# Substitutions in an antibody Fv against an acyl carrier protein

The target is an acyl carrier protein from Amycolatopsis.

Target sequence: MSDDKTEVQGLQGVHVVPTQTEVEDVILELLTQETGSDPETLREELLAEGAEMPYSSLVLVQFVVGLEKRYGVRVPDTMVAARALRSVSTFAELIVSLATGDTTA

Starting Fv, numbered sequentially along each chain: VH: EVQLEESGGGLVTPGGSLRLSCAASGYSSAFAIYSWVRQTPEKRLEWVAFINVFEGSISYPDTVKGRFTISRDDAKNTLYLQMSSLQSEDTAMYYCTREDLPYDFYWGRGTTLTVSS VL: QAVVTQESALTTSPGETVTLTCRSSTGLGGLDNIVNWVQEKPDHLFTGLIGATSYRYAGVPVRFSGSLIGGKAALTITGAQTEDEAIYFCALLTEDSLVFGGGTKLTVL

This is the structural model for those sequences.
């Protein structure tokens, strides 16, 4: 049996390669827990084109730690990666890229 | 690896001025917090300034605001603390620190400032 | 500004588990603050141990762990060793301040 080696399945039944929507949902859930805001309102506001999360670097770093642990990735400390953290969609895109092993610049 | 080396400490009379320098090595981090932290003769640790690289912001406690200025020269990879209107309460060991959130927290070996008549 | 409080001194023995605590007058554990732990050894040697409440820095022995317990930050040393005799500071970083506790002198006898 020949296999394509581009994907890896986890032993816990959790996908090794998440979708962008799945990661976006995790980020929004963390924000809902922190702010107590209505989940649908947060989703509408923070997934809008050009929307930025209104949170400090301290909050964003703690999300990074949580997502790194969940998905088994390491977020680089470059300016490009740091700018991606400002938006839910670009943050999720970065996490998906790292989880797939697609780290070409 | 990151290494930090402070210099410029010494003996100053009250009202005087002094500039501390911190030479840093290693790669930059977009999540860096560069700080000056002092340990008083009573062994208390007090921050006196920090730069948050990600936010592009600078913070000071009220005790030194207006007298101390933190700055960084990216080309030289050097952190500075300009101090003026020095008082006896500023006597301490001054440390340069860099926190690469959340992965690492680096400390220099410190440089001593004594403010005495 | 926050007042960060730690035990002034604790005594333990080699092989024992010891927990140092850190509390803040403004509270801990929100996403808007980061709690760090730092070790001071003779001669003015400061070493970071734990960041963001529980992240162990590279090179730090696994016997050191950080957590939140009952609204306090905790540094736990599981199986203390004689070289762990030191002063331990917690630090509370917010958007505009960095406040240290008074430090806990740990004696290992």
């Amino acid at each position: 049996m020949s296999d394509d080696k581009t994907e890896v399945q986890g032993l816990q039944g959790v996908h090794v390669v998440p979708t962008q929507t799945e990661v976006e949902d995790v980020i929004l859930e963390l924000l809902t827990q922190e702010t107590g805001s209505d989940p649908e309102t947060l989703r509408e506001e923070l997934l809008a084109e050009g929307a930025e999360m209104p949170y400090s670097s301290l909050v964003l770093v703690q999300f990074v730690v949580g997502l790194e642990k969940r998905y088994g990735v390491r977020v680089p400390d470059t300016m490009v990666a740091a700018r991606a953290l400002r938006s839910v969609s670009t943050f999720a895109e970065l996490i998906v890229s790292l989880a797939t092993g697609d780290t070409t610049a | 690896e990151v290494q930090l080396e402070e210099s410029g400490g010494g003996l100053v009379t009250p009202g005087g001025s002094l500039r501390l320098s911190c030479a840093a090595s290693g790669y930059s981090s977009a999540f860096a917090i560069y700080s000056w932290v002092r340990q008083t003769p009573e062994k208390r640790l007090e921050w006196v300034a920090f730069i948050n690289v990600f936010e592009g912001s600078i913070s000071y406690p009220d005790t030194v605001k207006g007298r101390f200025t933190i700055s960084r020269d990216d080309a030289k990879n050097t952190l500075y603390l300009q101090m003026s209107s020095l008082q006896s309460e500023d006597t301490a060991m001054y440390y340069c620190t860099r926190e690469d959130l959340p992965y690492d927290f680096y400390w220099g070996r410190g440089t001593t400032l004594t403010v005495s008549s | 500004q926050a007042v960060v409080t730690q035990e002034s001194a604790l005594t333990t023995s080699p092989g024992e588990t010891v927990t140092l605590t850190c509390r803040s007058s403004t509270g801990l554990g929100g996403l808007d603050n980061i709690v760090n732990w730092v070790q001071e050894k003779p001669d003015h040697l400061f070493t970071g141990l734990i960041g963001a409440t529980s992240y162990r820095y590279a090179g730090v022995p696994v016997r050191f762990s950080g957590s939140l317990i009952g609204g306090k930050a905790a540094l736990t040393i599981t199986g203390a060793q004689t070289e762990d005799e030191a002063i331990y500071f917690c630090a509370l970083l917010t958007e505009d301040s960095l406040v240290f506790g008074g430090g806990t002198k740990l004696t290992v006898l």

All structures are computed, and changes in binding reflect each variant's predicted interface rather than a measurement.

## 1. Light-chain Leu31 to Ser

Changing light-chain Leu31 to Ser leaves the candidate level in silico with the starting design, which remains the baseline. In CDR-L1, leucine packs against target Glu34, Val59, Gln62 and Phe63. Serine loses that packing but keeps the backbone hydrogen bond to Gln62 and adds a hydrogen bond to Glu34, which may compensate.

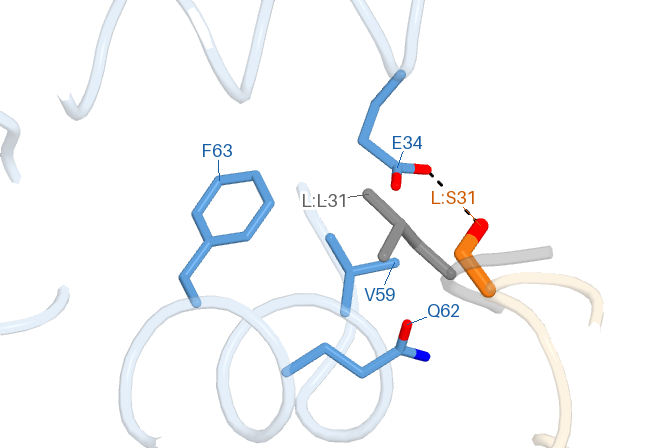
Light-chain Leu31 to Ser, with the old side chain gray, the new one orange, and target Glu34, Val59, Gln62 and Phe63 blue. Throughout, dashed lines are the polar contacts of just the one model drawn; only those that persist from model to model count as bonds in the text.

## 2. Heavy-chain Ala32 to Asp and Val53 to Ser

Together, heavy-chain Ala32 to Asp in CDR-H1 and Val53 to Ser in CDR-H2 underperform in silico. Neither position contacts the target consistently, before or after. Nearby, however, heavy-chain Ala30 loses target Met79, and heavy-chain Phe31 loses target Asp77 and Ala82. Either polar replacement might unsettle the loops, and both are dropped.

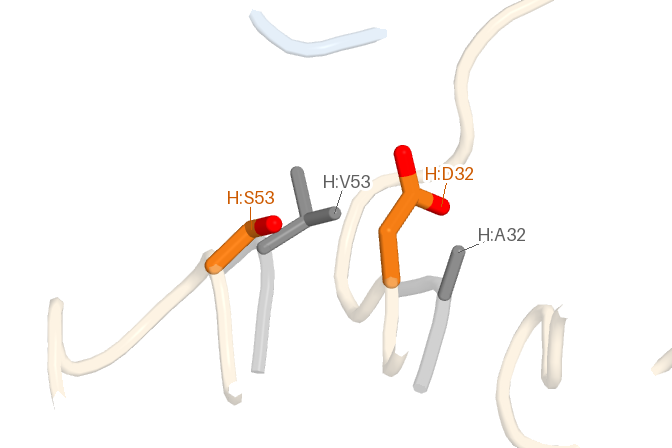
Heavy-chain Ala32 to Asp and Val53 to Ser, with no target residue close enough to draw.

## 3. Light-chain Asp32 to Asn

Light-chain Asp32 to Asn makes no appreciable difference in silico and is not kept. The aspartate grazes target Leu58, Val59 and Gln62, and the asparagine is similarly peripheral beside Ser56, Leu58 and Val59. The negative charge appears to contribute little.

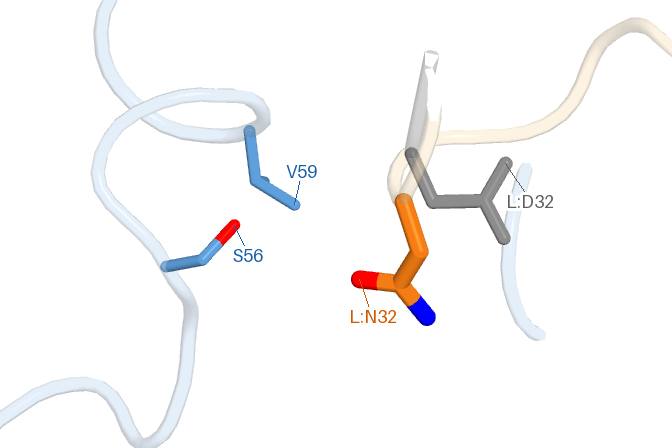
Light-chain Asp32 to Asn beside target Ser56 and Val59.

## 4. Light-chain Leu93 to Tyr

With light-chain Leu93 changed to Tyr in CDR-L3, the candidate underperforms in silico, so the baseline stands. Both residues rest against target Leu58, and light-chain Ile34 even gains packing with target Gln62. The contacts do not explain the decline, although a rigid ring may fit less well than leucine.

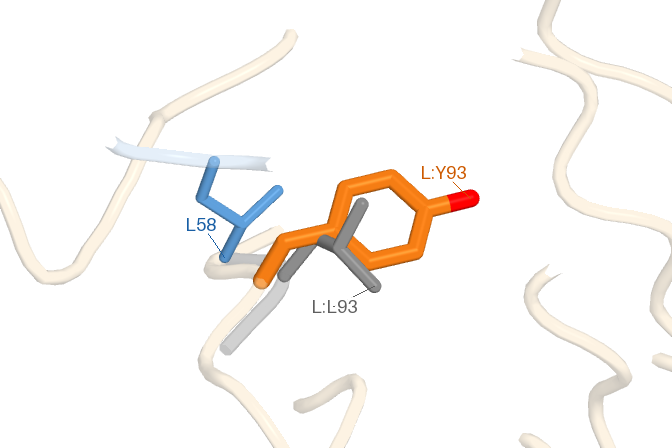
Light-chain Leu93 to Tyr beside target Leu58.

## 5. Light-chain Asp32 to Gly and Asn33 to His

The candidate combining light-chain Asp32 to Gly and Asn33 to His outperforms in silico and becomes the baseline. Light-chain Gly32 and Gly30 gain backbone hydrogen bonds to target Gln62, and His33 preserves the one asparagine makes. Light-chain Leu31 loses its own bond to Gln62, while light-chain Ile34 now packs against that residue.

Glycine's flexibility may let CDR-L1 settle around the glutamine, whose amide can both donate and accept hydrogen bonds. Neither substitution can be credited alone.

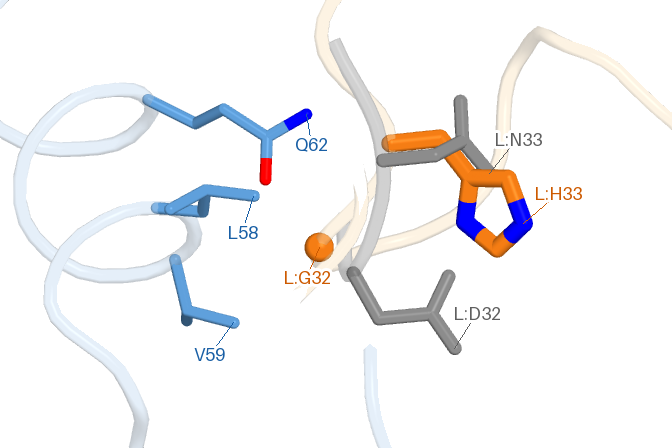
Light-chain Asp32 to Gly and Asn33 to His, with target Leu58, Val59 and Gln62.

## 6. Light-chain Gly30 to Ala

Light-chain Gly30 to Ala roughly matches the baseline in silico, and glycine stays. The backbone hydrogen bond to target Gln62 fades to a glancing contact, suggesting that this particular bond is dispensable.

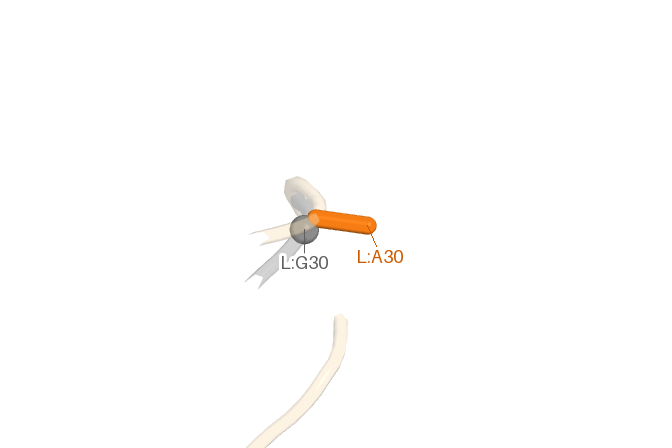
Light-chain Gly30 to Ala, with no target residue near enough to show.

## 7. Light-chain Leu93 to Ile

Changing light-chain Leu93 to Ile underperforms in silico and is set aside. Packing against target Leu58 persists, so the contacts offer no explanation. Since the two side chains share size and hydrophobic character, isoleucine's branch nearer the backbone may be the difficulty.

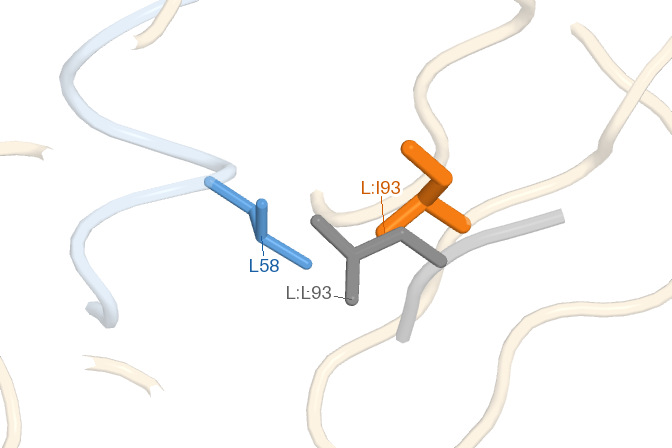
Light-chain Leu93 to Ile next to target Leu58.

## 8. Light-chain Leu93 to Tyr

Light-chain Leu93 to Tyr, now alongside the revised CDR-L1, again underperforms in silico, and leucine is retained. Tyrosine still meets target Leu58, but light-chain Ile34 loses its packing with target Gln62. That contact moves the opposite way in candidate 4, so poor fit at position 93 is the likelier common cause.

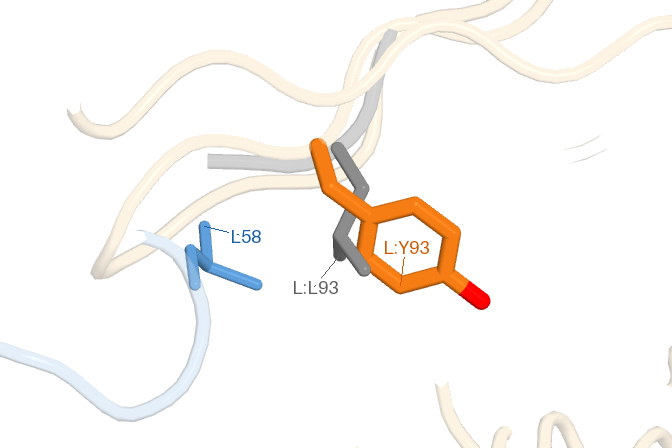
Light-chain Leu93 to Tyr with target Leu58.

## 9. Heavy-chain Tyr103 to Arg

Heavy-chain Tyr103 to Arg, in CDR-H3, outperforms the baseline in silico and is carried forward. A hydrogen bond to target Glu68 becomes a salt bridge, while packing against target Arg74 and a hydrogen bond to the backbone of target Val75 persist. Pairing with the glutamate plausibly outweighs repulsion from the nearby Arg74.

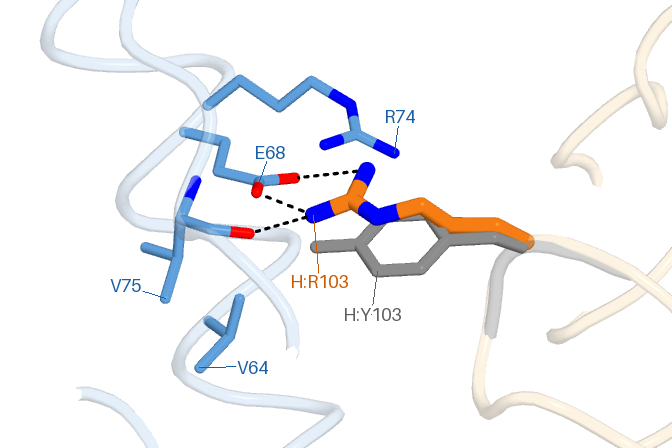
Heavy-chain Tyr103 to Arg among target Val64, Glu68, Arg74 and Val75.

## 10. Heavy-chain Arg103 to Glu and light-chain Gly30 to Leu

Pairing heavy-chain Arg103 to Glu with light-chain Gly30 to Leu underperforms by a wide margin in silico, and neither is kept. Glutamate loses all of arginine's contacts, including the salt bridge to target Glu68. Where glycine only skims target Gln62 in this baseline, leucine packs against target Glu34 and forms backbone hydrogen bonds to both.

The Fv also shifts. Heavy-chain Ser29 and Ala30 release target Asp77, while heavy-chain Phe31 picks up target Met79 and Val80. Repulsion from Glu68 is a reasonable explanation, but the light-chain substitution may contribute.

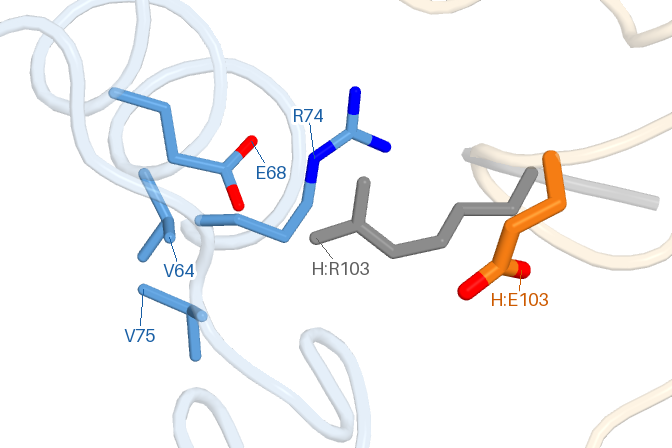
Heavy-chain Arg103 to Glu with target Val64, Glu68, Arg74 and Val75.

## 11. Heavy-chain Asp104 to Ser

Heavy-chain Asp104 to Ser is essentially neutral in silico, leaving the baseline unchanged. Neither side chain engages the target steadily, consistent with a minor role for this CDR-H3 charge.

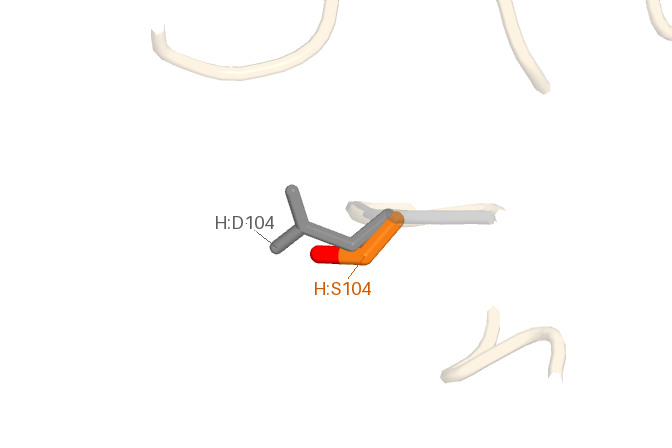
Heavy-chain Asp104 to Ser, with no target residue in drawing range.

## 12. Light-chain Leu31 to Phe and Leu93 to Pro

Light-chain Leu31 to Phe and Leu93 to Pro jointly underperform in silico and are dropped. Phenylalanine keeps the packing against target Glu34, Val59 and Phe63, extends it to target Leu31, Thr35 and Tyr55, and adds a backbone hydrogen bond to Glu34. Proline still touches target Leu58.

The earlier results at position 93 cast suspicion on proline, which constrains the backbone, though the two effects cannot be separated.

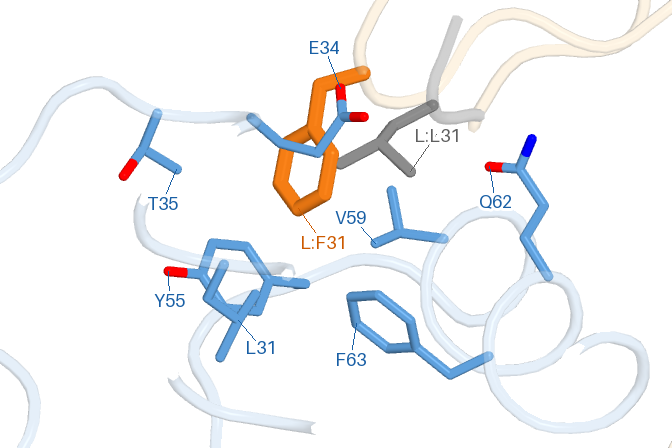
Light-chain Leu31 to Phe among target Leu31, Glu34, Thr35, Tyr55, Val59, Gln62 and Phe63.

## 13. Light-chain Ser54 to Asp

In CDR-L2, light-chain Ser54 to Asp performs on a par with the baseline in silico and is not adopted. A marginal contact with target Lys69 becomes a salt bridge. At the edge of the interface, competition from water may leave such a pair with little net value.

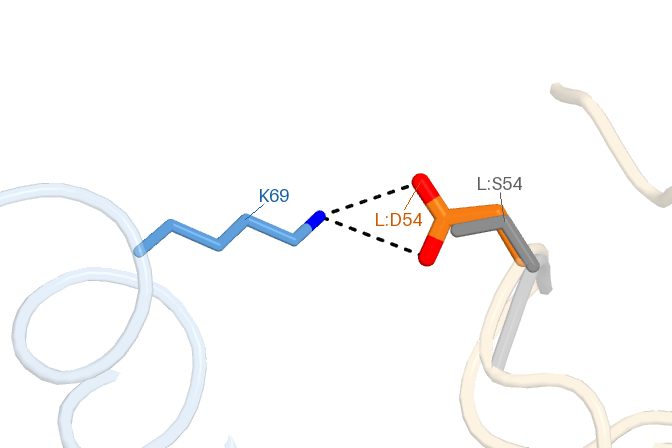
Light-chain Ser54 to Asp beside target Lys69.

## 14. Heavy-chain Ala32 to Ile

With heavy-chain Ala32 changed to Ile, the candidate outperforms in silico and becomes the baseline. Neither residue makes a lasting target contact, but the neighbors rearrange. Heavy-chain Phe31 gains packing with target Ser57 and heavy-chain Phe54 with target Met79, while heavy-chain Ser29, Ala30 and Phe31 let go of target Asp77.

A larger hydrophobic side chain may brace the loops that present these rings. That inference fits the decline with aspartate here in candidate 2, although that candidate carries a second substitution.

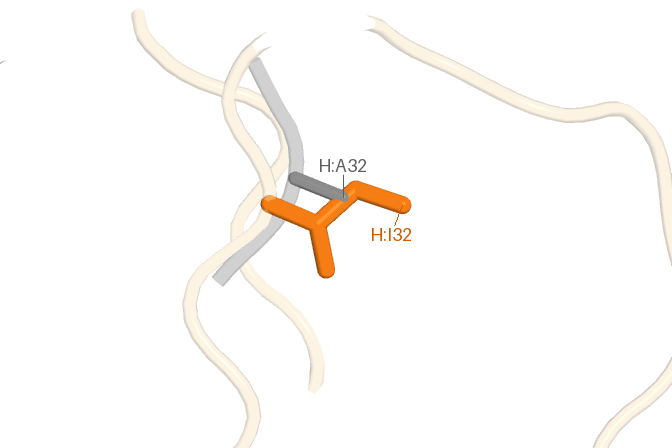
Heavy-chain Ala32 to Ile, with no target residue close enough to appear.

## 15. Light-chain His33 to Ile

Light-chain His33 to Ile comes out about even in silico, so histidine remains. The backbone hydrogen bond to target Gln62 survives, suggesting that the main chain matters most here. Heavy-chain Ala30 regains its backbone bond to target Asp77 without evident benefit.

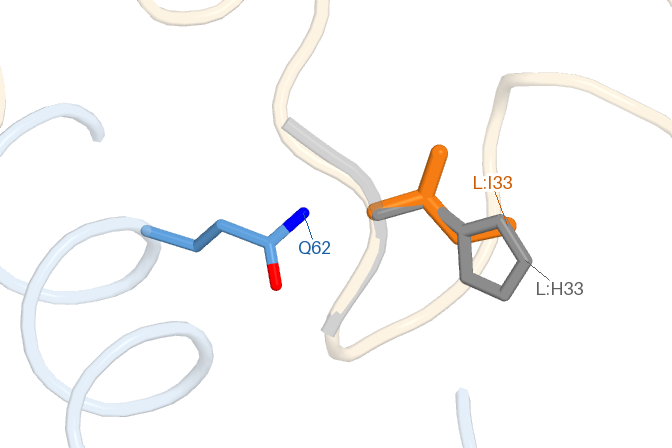
Light-chain His33 to Ile beside target Gln62.

## 16. Heavy-chain Phe31 to Ser

Heavy-chain Phe31 to Ser underperforms severely in silico and is discarded. The ring lies against target Ser57, Val61, Ala82 and Leu85, whereas serine holds none of them. The Fv shifts, and heavy-chain Phe54 loses target Met79 and Ala82. New contacts from heavy-chain Ile32 to target Ser57 and Val61 apparently cannot replace the ring on this largely hydrophobic patch.

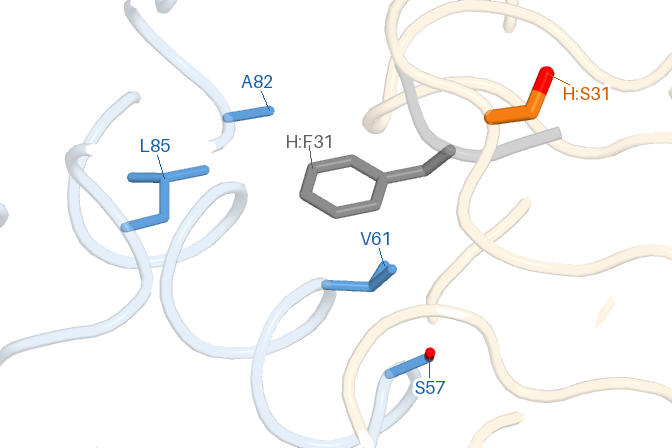
Heavy-chain Phe31 to Ser with target Ser57, Val61, Ala82 and Leu85.

## The final design and what the predictions favor

Candidate 14 is the best design and far outperforms the starting Fv in silico, with a confidently predicted interface. It carries light-chain Asp32 to Gly and Asn33 to His, plus heavy-chain Tyr103 to Arg and Ala32 to Ile.

Final sequences: VH: EVQLEESGGGLVTPGGSLRLSCAASGYSSAFIIYSWVRQTPEKRLEWVAFINVFEGSISYPDTVKGRFTISRDDAKNTLYLQMSSLQSEDTAMYYCTREDLPRDFYWGRGTTLTVSS VL: QAVVTQESALTTSPGETVTLTCRSSTGLGGLGHIVNWVQEKPDHLFTGLIGATSYRYAGVPVRFSGSLIGGKAALTITGAQTEDEAIYFCALLTEDSLVFGGGTKLTVL

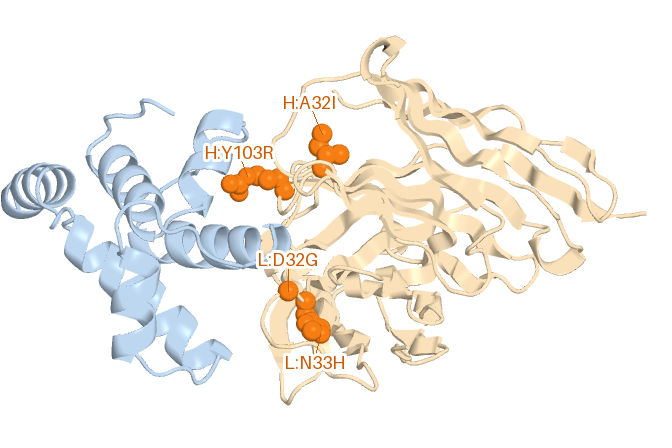
The final complex, with the target pale blue, the binder pale orange and the substituted side chains as orange spheres.

On the heavy chain, the predictions favor a large hydrophobic side chain such as Phe31 against target Val61, Ala82 and Leu85, with isoleucine beside it at position 32. They also favor a positive charge at position 103, where arginine ultimately forms salt bridges with target Glu68 and Asp77. Heavy-chain Asn52 and Glu55 hydrogen-bond to target Ser57, and heavy-chain Phe54, Leu101 and Pro102 add packing, though none of these is varied.

On the light chain, they favor Leu93 against target Leu58 and a CDR-L1 backbone that hydrogen-bonds to target Gln62, as with the Gly32 and His33 pair.

The predictions argue against serine at heavy-chain position 31 and tyrosine or isoleucine at light-chain position 93. Paired substitutions also cast doubt on proline at the latter and on acidic residues at heavy-chain positions 32 and 103. Shape and charge at the central positions appear to matter more for predicted binding than extra contacts at the rim.